The target is a DUF2299 domain-containing protein from Pyrodictiaceae.

Target sequence: MSEKGKTWIKELRKVLDELGVSYEAEENIRVHVGEVVVQIGEFEEGEKGYYVTTSINLPSSDSTLQEFDYYMNSFKTALKLILGLTGELKYELDTSLPDYPVLHVTRKFDDAGKLIENLKNVLKKLVEEGLVRASEGSVVEG

Starting nanobody, numbered sequentially along its chain: QVQLVETGGGLVQPGGSLRLSCTASGFTYNINGMTWYRQAPGKQRELVAVIDSPFGRTNYTDSVRGRFTISRDNTKNMVYLQMNSLKPEDTAVYYCNVYFSKSWGQGTQVTVSS

The predicted pose of the binder on its target:
């Protein structure tokens, strides 16, 4: 059965709908911050808690300065969002393709309610500052 | 609902060519781009190629560099993997993915055999 019916997912969707933030709901919640995705979910068996994660393509050694600026500008709002949260911060560098490194930035929470309240406050501020897109009158179903 | 559909696999002799196609529906494409993975029998799924969204920059594992080409048609939400100079070690089920997604399609079988 789908995990979309979990209580914390329903509560998070309600918050995102109220803020008018674009998202997709499957096994986790994916919030769109420009062209970047911020994923929210529950760790699997054997690990407790909840995560908020975003992933950043690092420019390669032969990227132009303009391409470098594009990547940095595309990620800055998602980084501001995730770094503004209070859960335990973790960085992981994925070098599976050495010429295309990826940085994963994660906030970990013990409690879904704390995650949701923290995320709501940060997103609300970003929406009010025009840094995160708000859609009018739309309800998004996953 | 996210769906990934891979097509274009088949049986081919060493040195042959195949072109794989991937249709992604229900995805919102992101700056991280699109990827191809493969999984040979008894092995872990491994990353093969990536193409990013804004600049079309590509990267490949060393074992396929120079032989495989990933490309994208943004107007059709299609991703391709052109596979040339195929070798028996390229035999695997090939999967496309939106980078970092946990959603997987059925894959398409590529068999390279003399």
């Amino acid at each position: 059965m789908s995990e979309k019916g979990k209580t914390w997912i329903k509560e998070l969707r309600k918050v995102l709908d109220e803020l008018g933030v674009s998202y997709e709901a499957e096994e986790n919640i994916r919030v769109h911050v420009g062209e970047v995705v911020v994923q929210i979910g529950e760790f699997e068996e054997g690990e407790k808690g909840y995560y908020v994660t975003t992933s950043i393509n690092l420019p390669s050694s032969d990227s132009t300065l303009q391409e470098f600026d594009y990547y940095m500008n595309s990620f800055k709002t998602a980084l501001k969002l995730i770094l503004g949260l209070t859960g335990e911060l973790k960085y992981e560098l994925d070098t599976s393709l050495p010429d295309y490194p990826v940085l994963h930035v994660t906030r970990k929470f013990d409690d879904a309610g704390k995650l949701i309240e923290n995320l709501k406050n940060v997103l609300k501020k970003l929406v009010e500052e025009g840094l995160v897109r708000a859609s009018e009158g739309s309800v998004v179903e996953g | 609902q996210v769906q990934l559909v891979e097509t274009g696999g088949g049986l081919v002799q060493p040195g042959g060519s195949l072109r794989l196609s991937c249709t992604a529906s229900g995805f919102t494409y992101n700056i991280n781009g699109m990827t191809w993975y493969r999984q040979a029998p008894g092995k872990q799924r491994e990353l093969v190629a990536v193409i990013d969204s804004p600049f079309g920059r590509t990267n490949y594992t060393d074992s396929v560099r120079g032989r495989f080409t990933i490309s994208r048609d943004n107007t059709k939400n299609m991703v391709y993997l052109q596979m040339n100079s195929l070798k028996p070690e390229d035999t695997a089920v090939y999967y496309c993915n939106v980078y970092f997604s946990k959603s997987w399609g059925q894959g398409t079988q590529v068999t390279v055999s003399s």

All structures and outcomes here come from computational prediction, and none has been measured in a laboratory.

The first candidate carries Lys102Asp, reversing the charge of a binder CDR3 residue that has no steady contact with the target. This replacement is predicted to weaken affinity, so the starting design remains the parent, the best design so far and the basis for the next candidate. No reliable bound arrangement emerges. The contacts do not explain the loss, although nearby target glutamates may repel an aspartate.

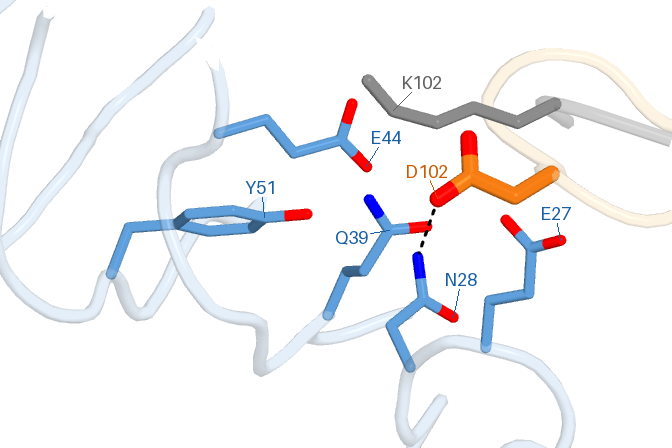
Lys102Asp is shown with the old side chain in gray, the new one in orange, and target Glu27, Asn28, Gln39, Glu44 and Tyr51 in blue. The close-ups each come from a single predicted structure, whose polar contacts are dashed; the text follows the consensus of the predictions, so the two can differ.

Arg57Asn changes a CDR2 arginine that hydrogen-bonds to target Ser60, lies against Asp62 and Ser63, and forms salt bridges with Asp62 and Glu67. Should it be adopted, the target is expected to be held far more weakly. The candidate cannot be placed on the target with confidence. A short, neutral amide probably lacks the reach and charge to engage this acidic patch.

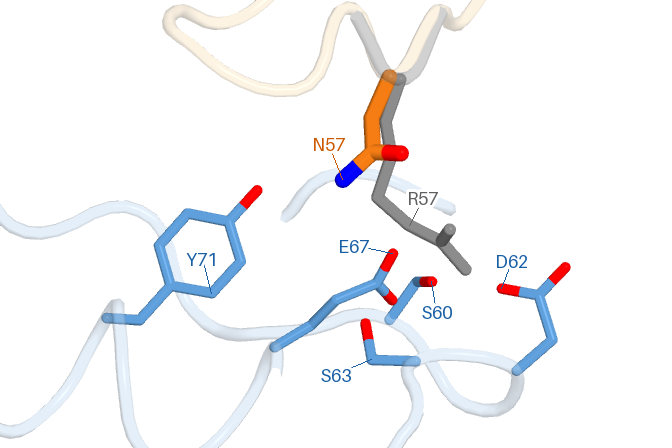
Arg57Asn is laid onto the parent's pose beside target Ser60, Asp62, Ser63 and Glu67.

In CDR1, Phe27Glu replaces a ring that rests against target Arg30. Once it is made, the binder is predicted to grip more loosely than the parent does. The glutamate sits near target Glu24 instead of pairing with Arg30, and binder Thr28 loses a hydrogen bond to Glu24 and its contact with target His32. Repulsion and the missing ring probably outweigh packing gained elsewhere.

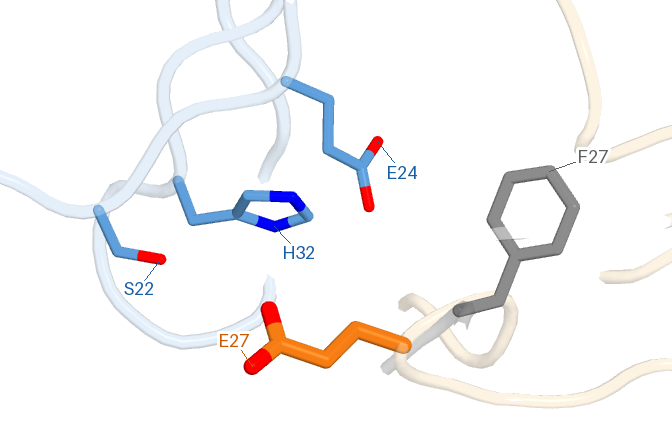
Phe27Glu appears near target Ser22, Glu24 and His32, with the parent laid onto the candidate's pose.

Asn30Asp alters a CDR1 residue that touches target Val37. Essentially no effect on affinity is expected, and the parent is kept. Aspartate preserves the contact, presumably because its shape resembles that of asparagine. Binder Asn32 loses its hydrogen bond to target Asn57, and binder Phe100 its contact with target Val102, at no evident net cost.

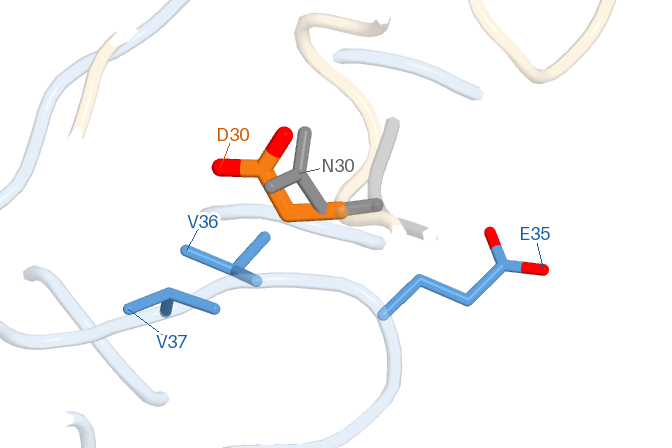
Asn30Asp is shown with target Glu35, Val36 and Val37.

Arg57Ser puts a small hydroxyl side chain in place of the binder arginine that bridges to target Asp62 and Glu67. This replacement greatly weakens predicted affinity. No credible complex is obtained. Serine can form hydrogen bonds, but as with asparagine, polarity alone seems a poor substitute for a long, charged side chain.

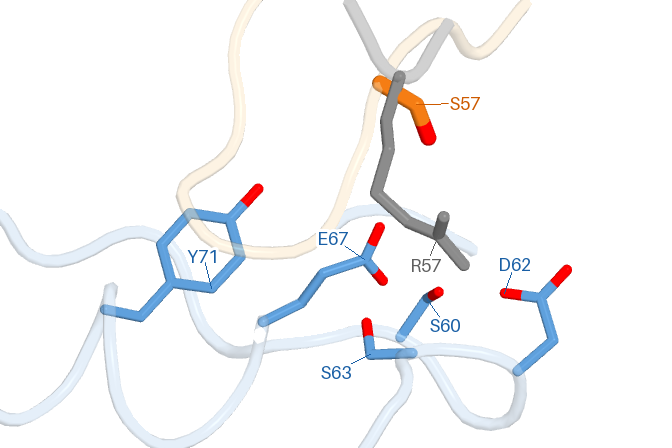
Arg57Ser is overlaid on the parent's pose near target Ser60, Asp62, Ser63 and Glu67.

Tyr99Trp enlarges a CDR3 aromatic residue that makes no consistent target contact. Should it be adopted, the modelled hold on the target will be far weaker. The binding arrangement becomes uncertain, and no contact of the tyrosine accounts for this. One possibility is that the broad, rigid indole does not fit the available space.

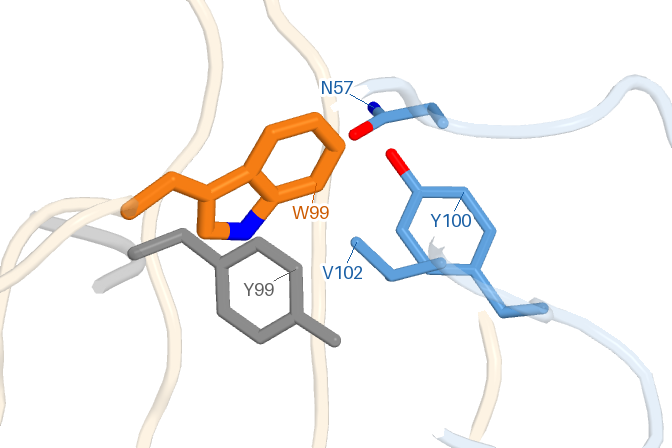
Tyr99Trp is laid onto the parent's pose beside target Asn57, Tyr100 and Val102.

Phe55Ile changes a CDR2 ring that lies against Glu67, Tyr70 and Tyr71 on a target helix. Once it is made, the binder is expected to grip much more loosely than the parent. The prediction settles on no dependable pose. Isoleucine is also hydrophobic, but its shorter, branched shape probably cannot cover the tyrosines as a flat ring does.

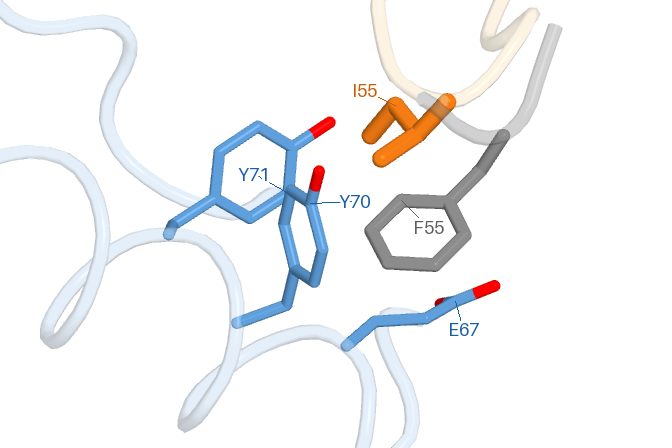
Phe55Ile is overlaid on the parent's pose with target Glu67, Tyr70 and Tyr71.

Arg57Gly removes the binder side chain that reaches target Ser60, Asp62, Ser63 and Glu67. The computed effect on affinity is strongly detrimental. Again there is no trustworthy complex to inspect. Glycine may loosen the loop, but the similar results with asparagine and serine point to the loss of arginine itself.

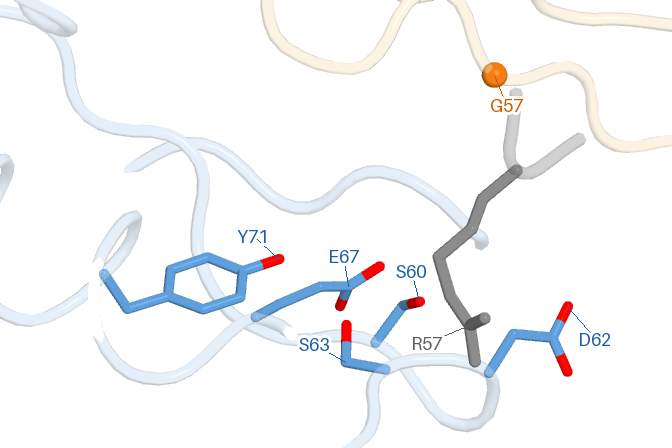
Arg57Gly is shown near target Ser60, Asp62, Ser63 and Glu67.

Tyr99Arg exchanges the CDR3 tyrosine, which lacks a steady target partner, for a flexible, positively charged residue. This replacement improves predicted affinity, and the candidate becomes the parent. The arginine settles against target Tyr100. It can plausibly bend toward that ring in a way that tyrosine and tryptophan cannot, and its charged group suits an aromatic face.

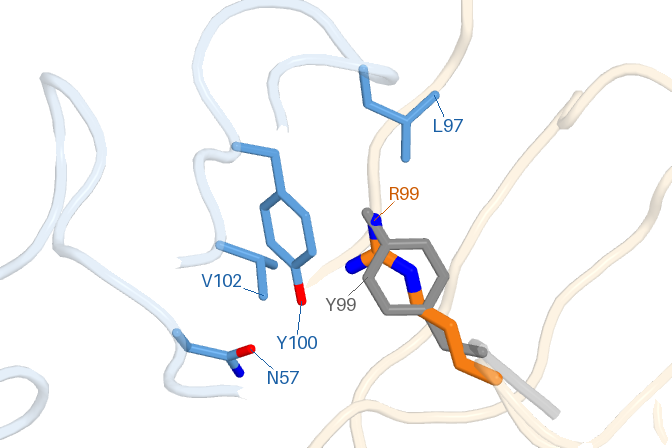
Tyr99Arg is shown among target Asn57, Leu97, Tyr100 and Val102.

In the new parent, Phe55Gly removes the binder ring that covers target Glu67, Tyr70 and Tyr71. Should it be adopted, the target is predicted to be held far more weakly. The candidate finds no convincing position. Together with the isoleucine result, this suggests that the helix needs a broad aromatic partner.

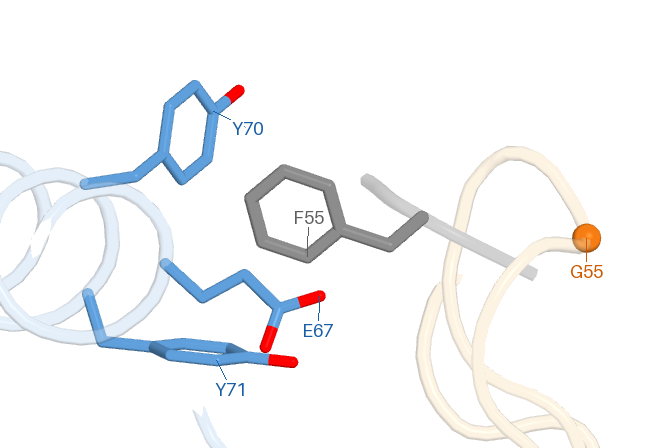
Phe55Gly is laid onto the parent's pose beside target Glu67, Tyr70 and Tyr71.

Pro54Tyr changes the neighboring CDR2 residue, which touches target Tyr70 and Tyr71. Once it is made, the modelled grip is looser than the parent's. The new ring contacts Tyr70 but not Tyr71. Proline's compact shape and constrained backbone may fit the loop to the helix better than added aromatic bulk does.

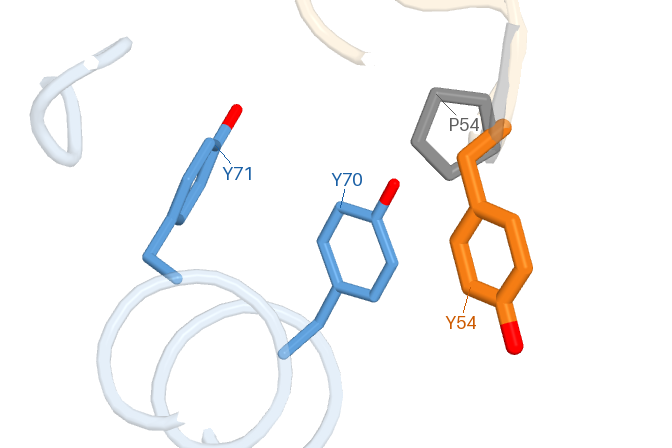
Pro54Tyr is shown with target Tyr70 and Tyr71.

Asp52Gln lengthens and neutralizes a CDR2 side chain that hydrogen-bonds to target Tyr71. The expected effect on affinity is detrimental. Glutamine gives up that bond and leans on target Tyr100, which binder Arg99 no longer touches. Binder Ile31 also loses contact with target Phe75. The longer side chain appears to disturb its surroundings more than new hydrogen bonds from binder Arg57 can repay.

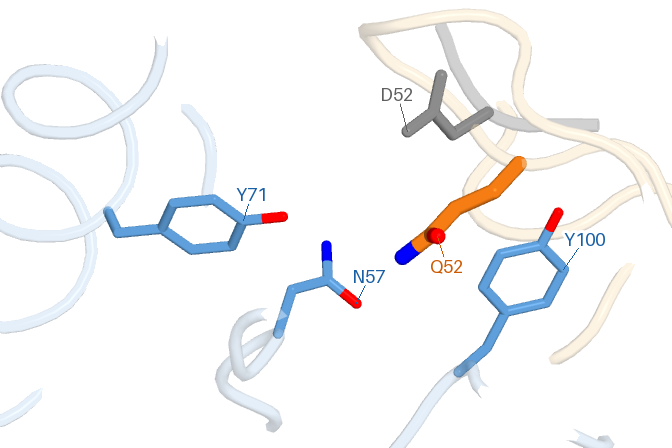
Asp52Gln is shown near target Asn57, Tyr71 and Tyr100.

Thr28Ile replaces a CDR1 threonine that, in the current parent, only grazes target Val140. This replacement is predicted to improve affinity and is carried forward. Isoleucine lies against Glu24 and His32 on the target's strands, while its backbone hydrogen-bonds to Glu24. The larger nonpolar surface probably helps seat this part of the loop.

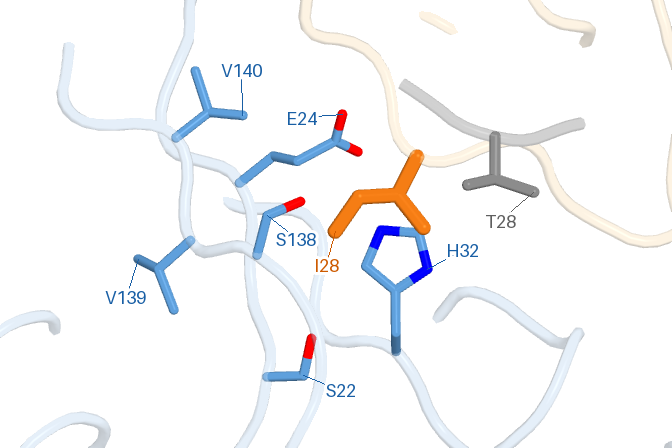
Thr28Ile is shown with target Glu24, His32, Ser138 and Val140.

Lys102Asp is now made in a parent containing Thr28Ile + Tyr99Arg, where the lysine brushes target Glu27, Asn28, Gln39 and Tyr51. Should it be adopted, the target is expected to be held more weakly. Aspartate gains a hydrogen bond to target Asn28 and a salt bridge with Arg30, but also approaches the negative Glu26. Binder Val2 loses contact with that glutamate, and binder Phe100 loses a backbone hydrogen bond to target Gln39. Repulsion and these losses likely outweigh the new bonds.

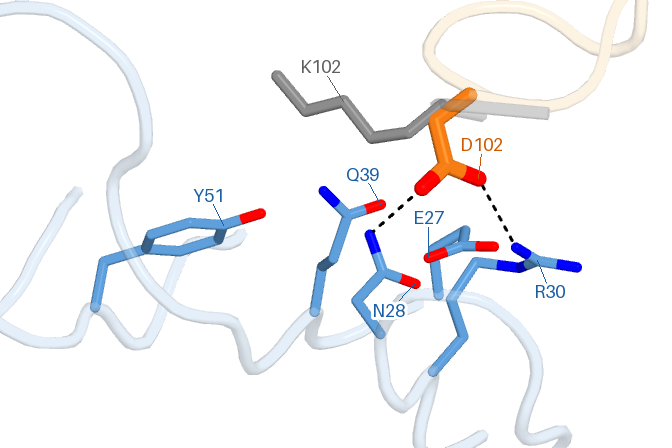
Lys102Asp is shown among target Glu27, Asn28, Arg30, Gln39 and Tyr51.

Asn59Gly removes a CDR2 side chain that touches target Leu97 and Tyr100 and hydrogen-bonds to the backbone of Pro98. Once it is made, the binder is predicted to grip more tightly, and this candidate becomes the parent. Glycine itself scarcely meets the target, but binder Asp52 now rests against target Tyr100 and hydrogen-bonds to it. Binder Arg57 trades its salt bridges for a hydrogen bond to the backbone of target Leu58. The added room or flexibility may let CDR2 settle more favorably, and the arginine's value seems to extend beyond charge pairing.

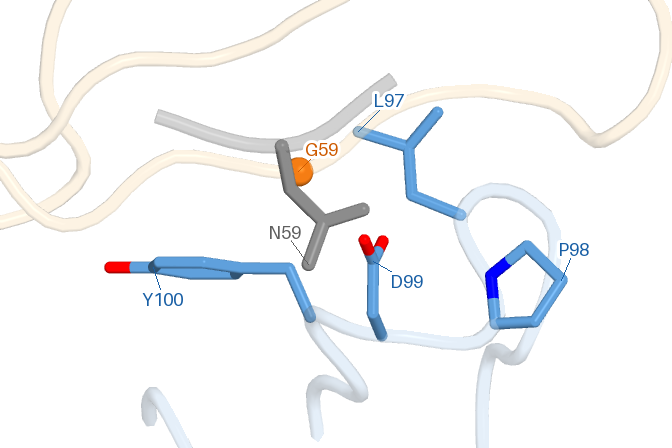
Asn59Gly is shown beside target Leu97, Pro98, Asp99 and Tyr100.

Ile28Tyr changes the CDR1 residue that now contacts target Glu24, His32 and Ser138. No appreciable effect on affinity is expected, so isoleucine stays. Tyrosine loses the Ser138 contact but keeps the other packing and the backbone hydrogen bond to Glu24. Either side chain apparently covers enough of this surface.

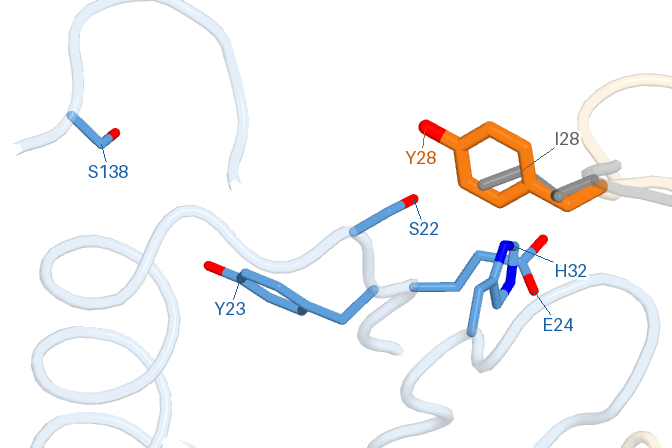
Ile28Tyr is shown with target Ser22, Tyr23, Glu24, His32 and Ser138.

The best design overall carries Thr28Ile + Asn59Gly + Tyr99Arg. It is predicted to bind far better than the starting nanobody, with moderate confidence in the modelled interface.

Final sequence: QVQLVETGGGLVQPGGSLRLSCTASGFIYNINGMTWYRQAPGKQRELVAVIDSPFGRTGYTDSVRGRFTISRDNTKNMVYLQMNSLKPEDTAVYYCNVRFSKSWGQGTQVTVSS

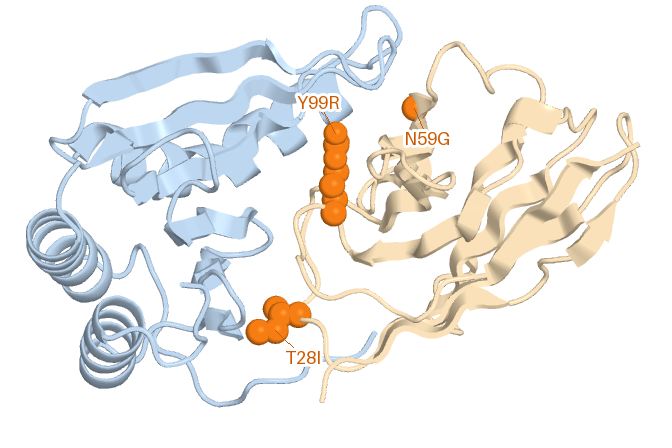
The whole final complex shows the target in pale blue and the binder in pale orange, with side chains that differ from the start as orange spheres.

Against this target, the predictions favor a binder anchored through CDR2. Position 55 prefers an aromatic ring against target Tyr70 and Tyr71, supported by a compact proline at 54 and a short, hydrogen-bonding aspartate at 52. Position 57 prefers a long arginine, which in the final model reaches the backbone of target Leu58 and Asp99. Glycine at 59 appears to give these neighbors room.

Elsewhere in the binder, the predictions favor a sizable packing residue at 28, either isoleucine or tyrosine, and arginine over an aromatic ring at 99, although Arg99 is not among the final model's steady contacts. Position 30 accepts asparagine or aspartate. Binder Ile31, Asn32 and Phe100 engage the target's strands, and binder Leu47 and Val50 meet target Leu97, but alternatives at these positions are untested.

The replacements to avoid, on these predictions, are small neutral residues at 57, loss of the ring at 55, bulkier residues at 52 and 54, tryptophan at 99, and negative charge at 27 or 102, where target glutamates lie close by.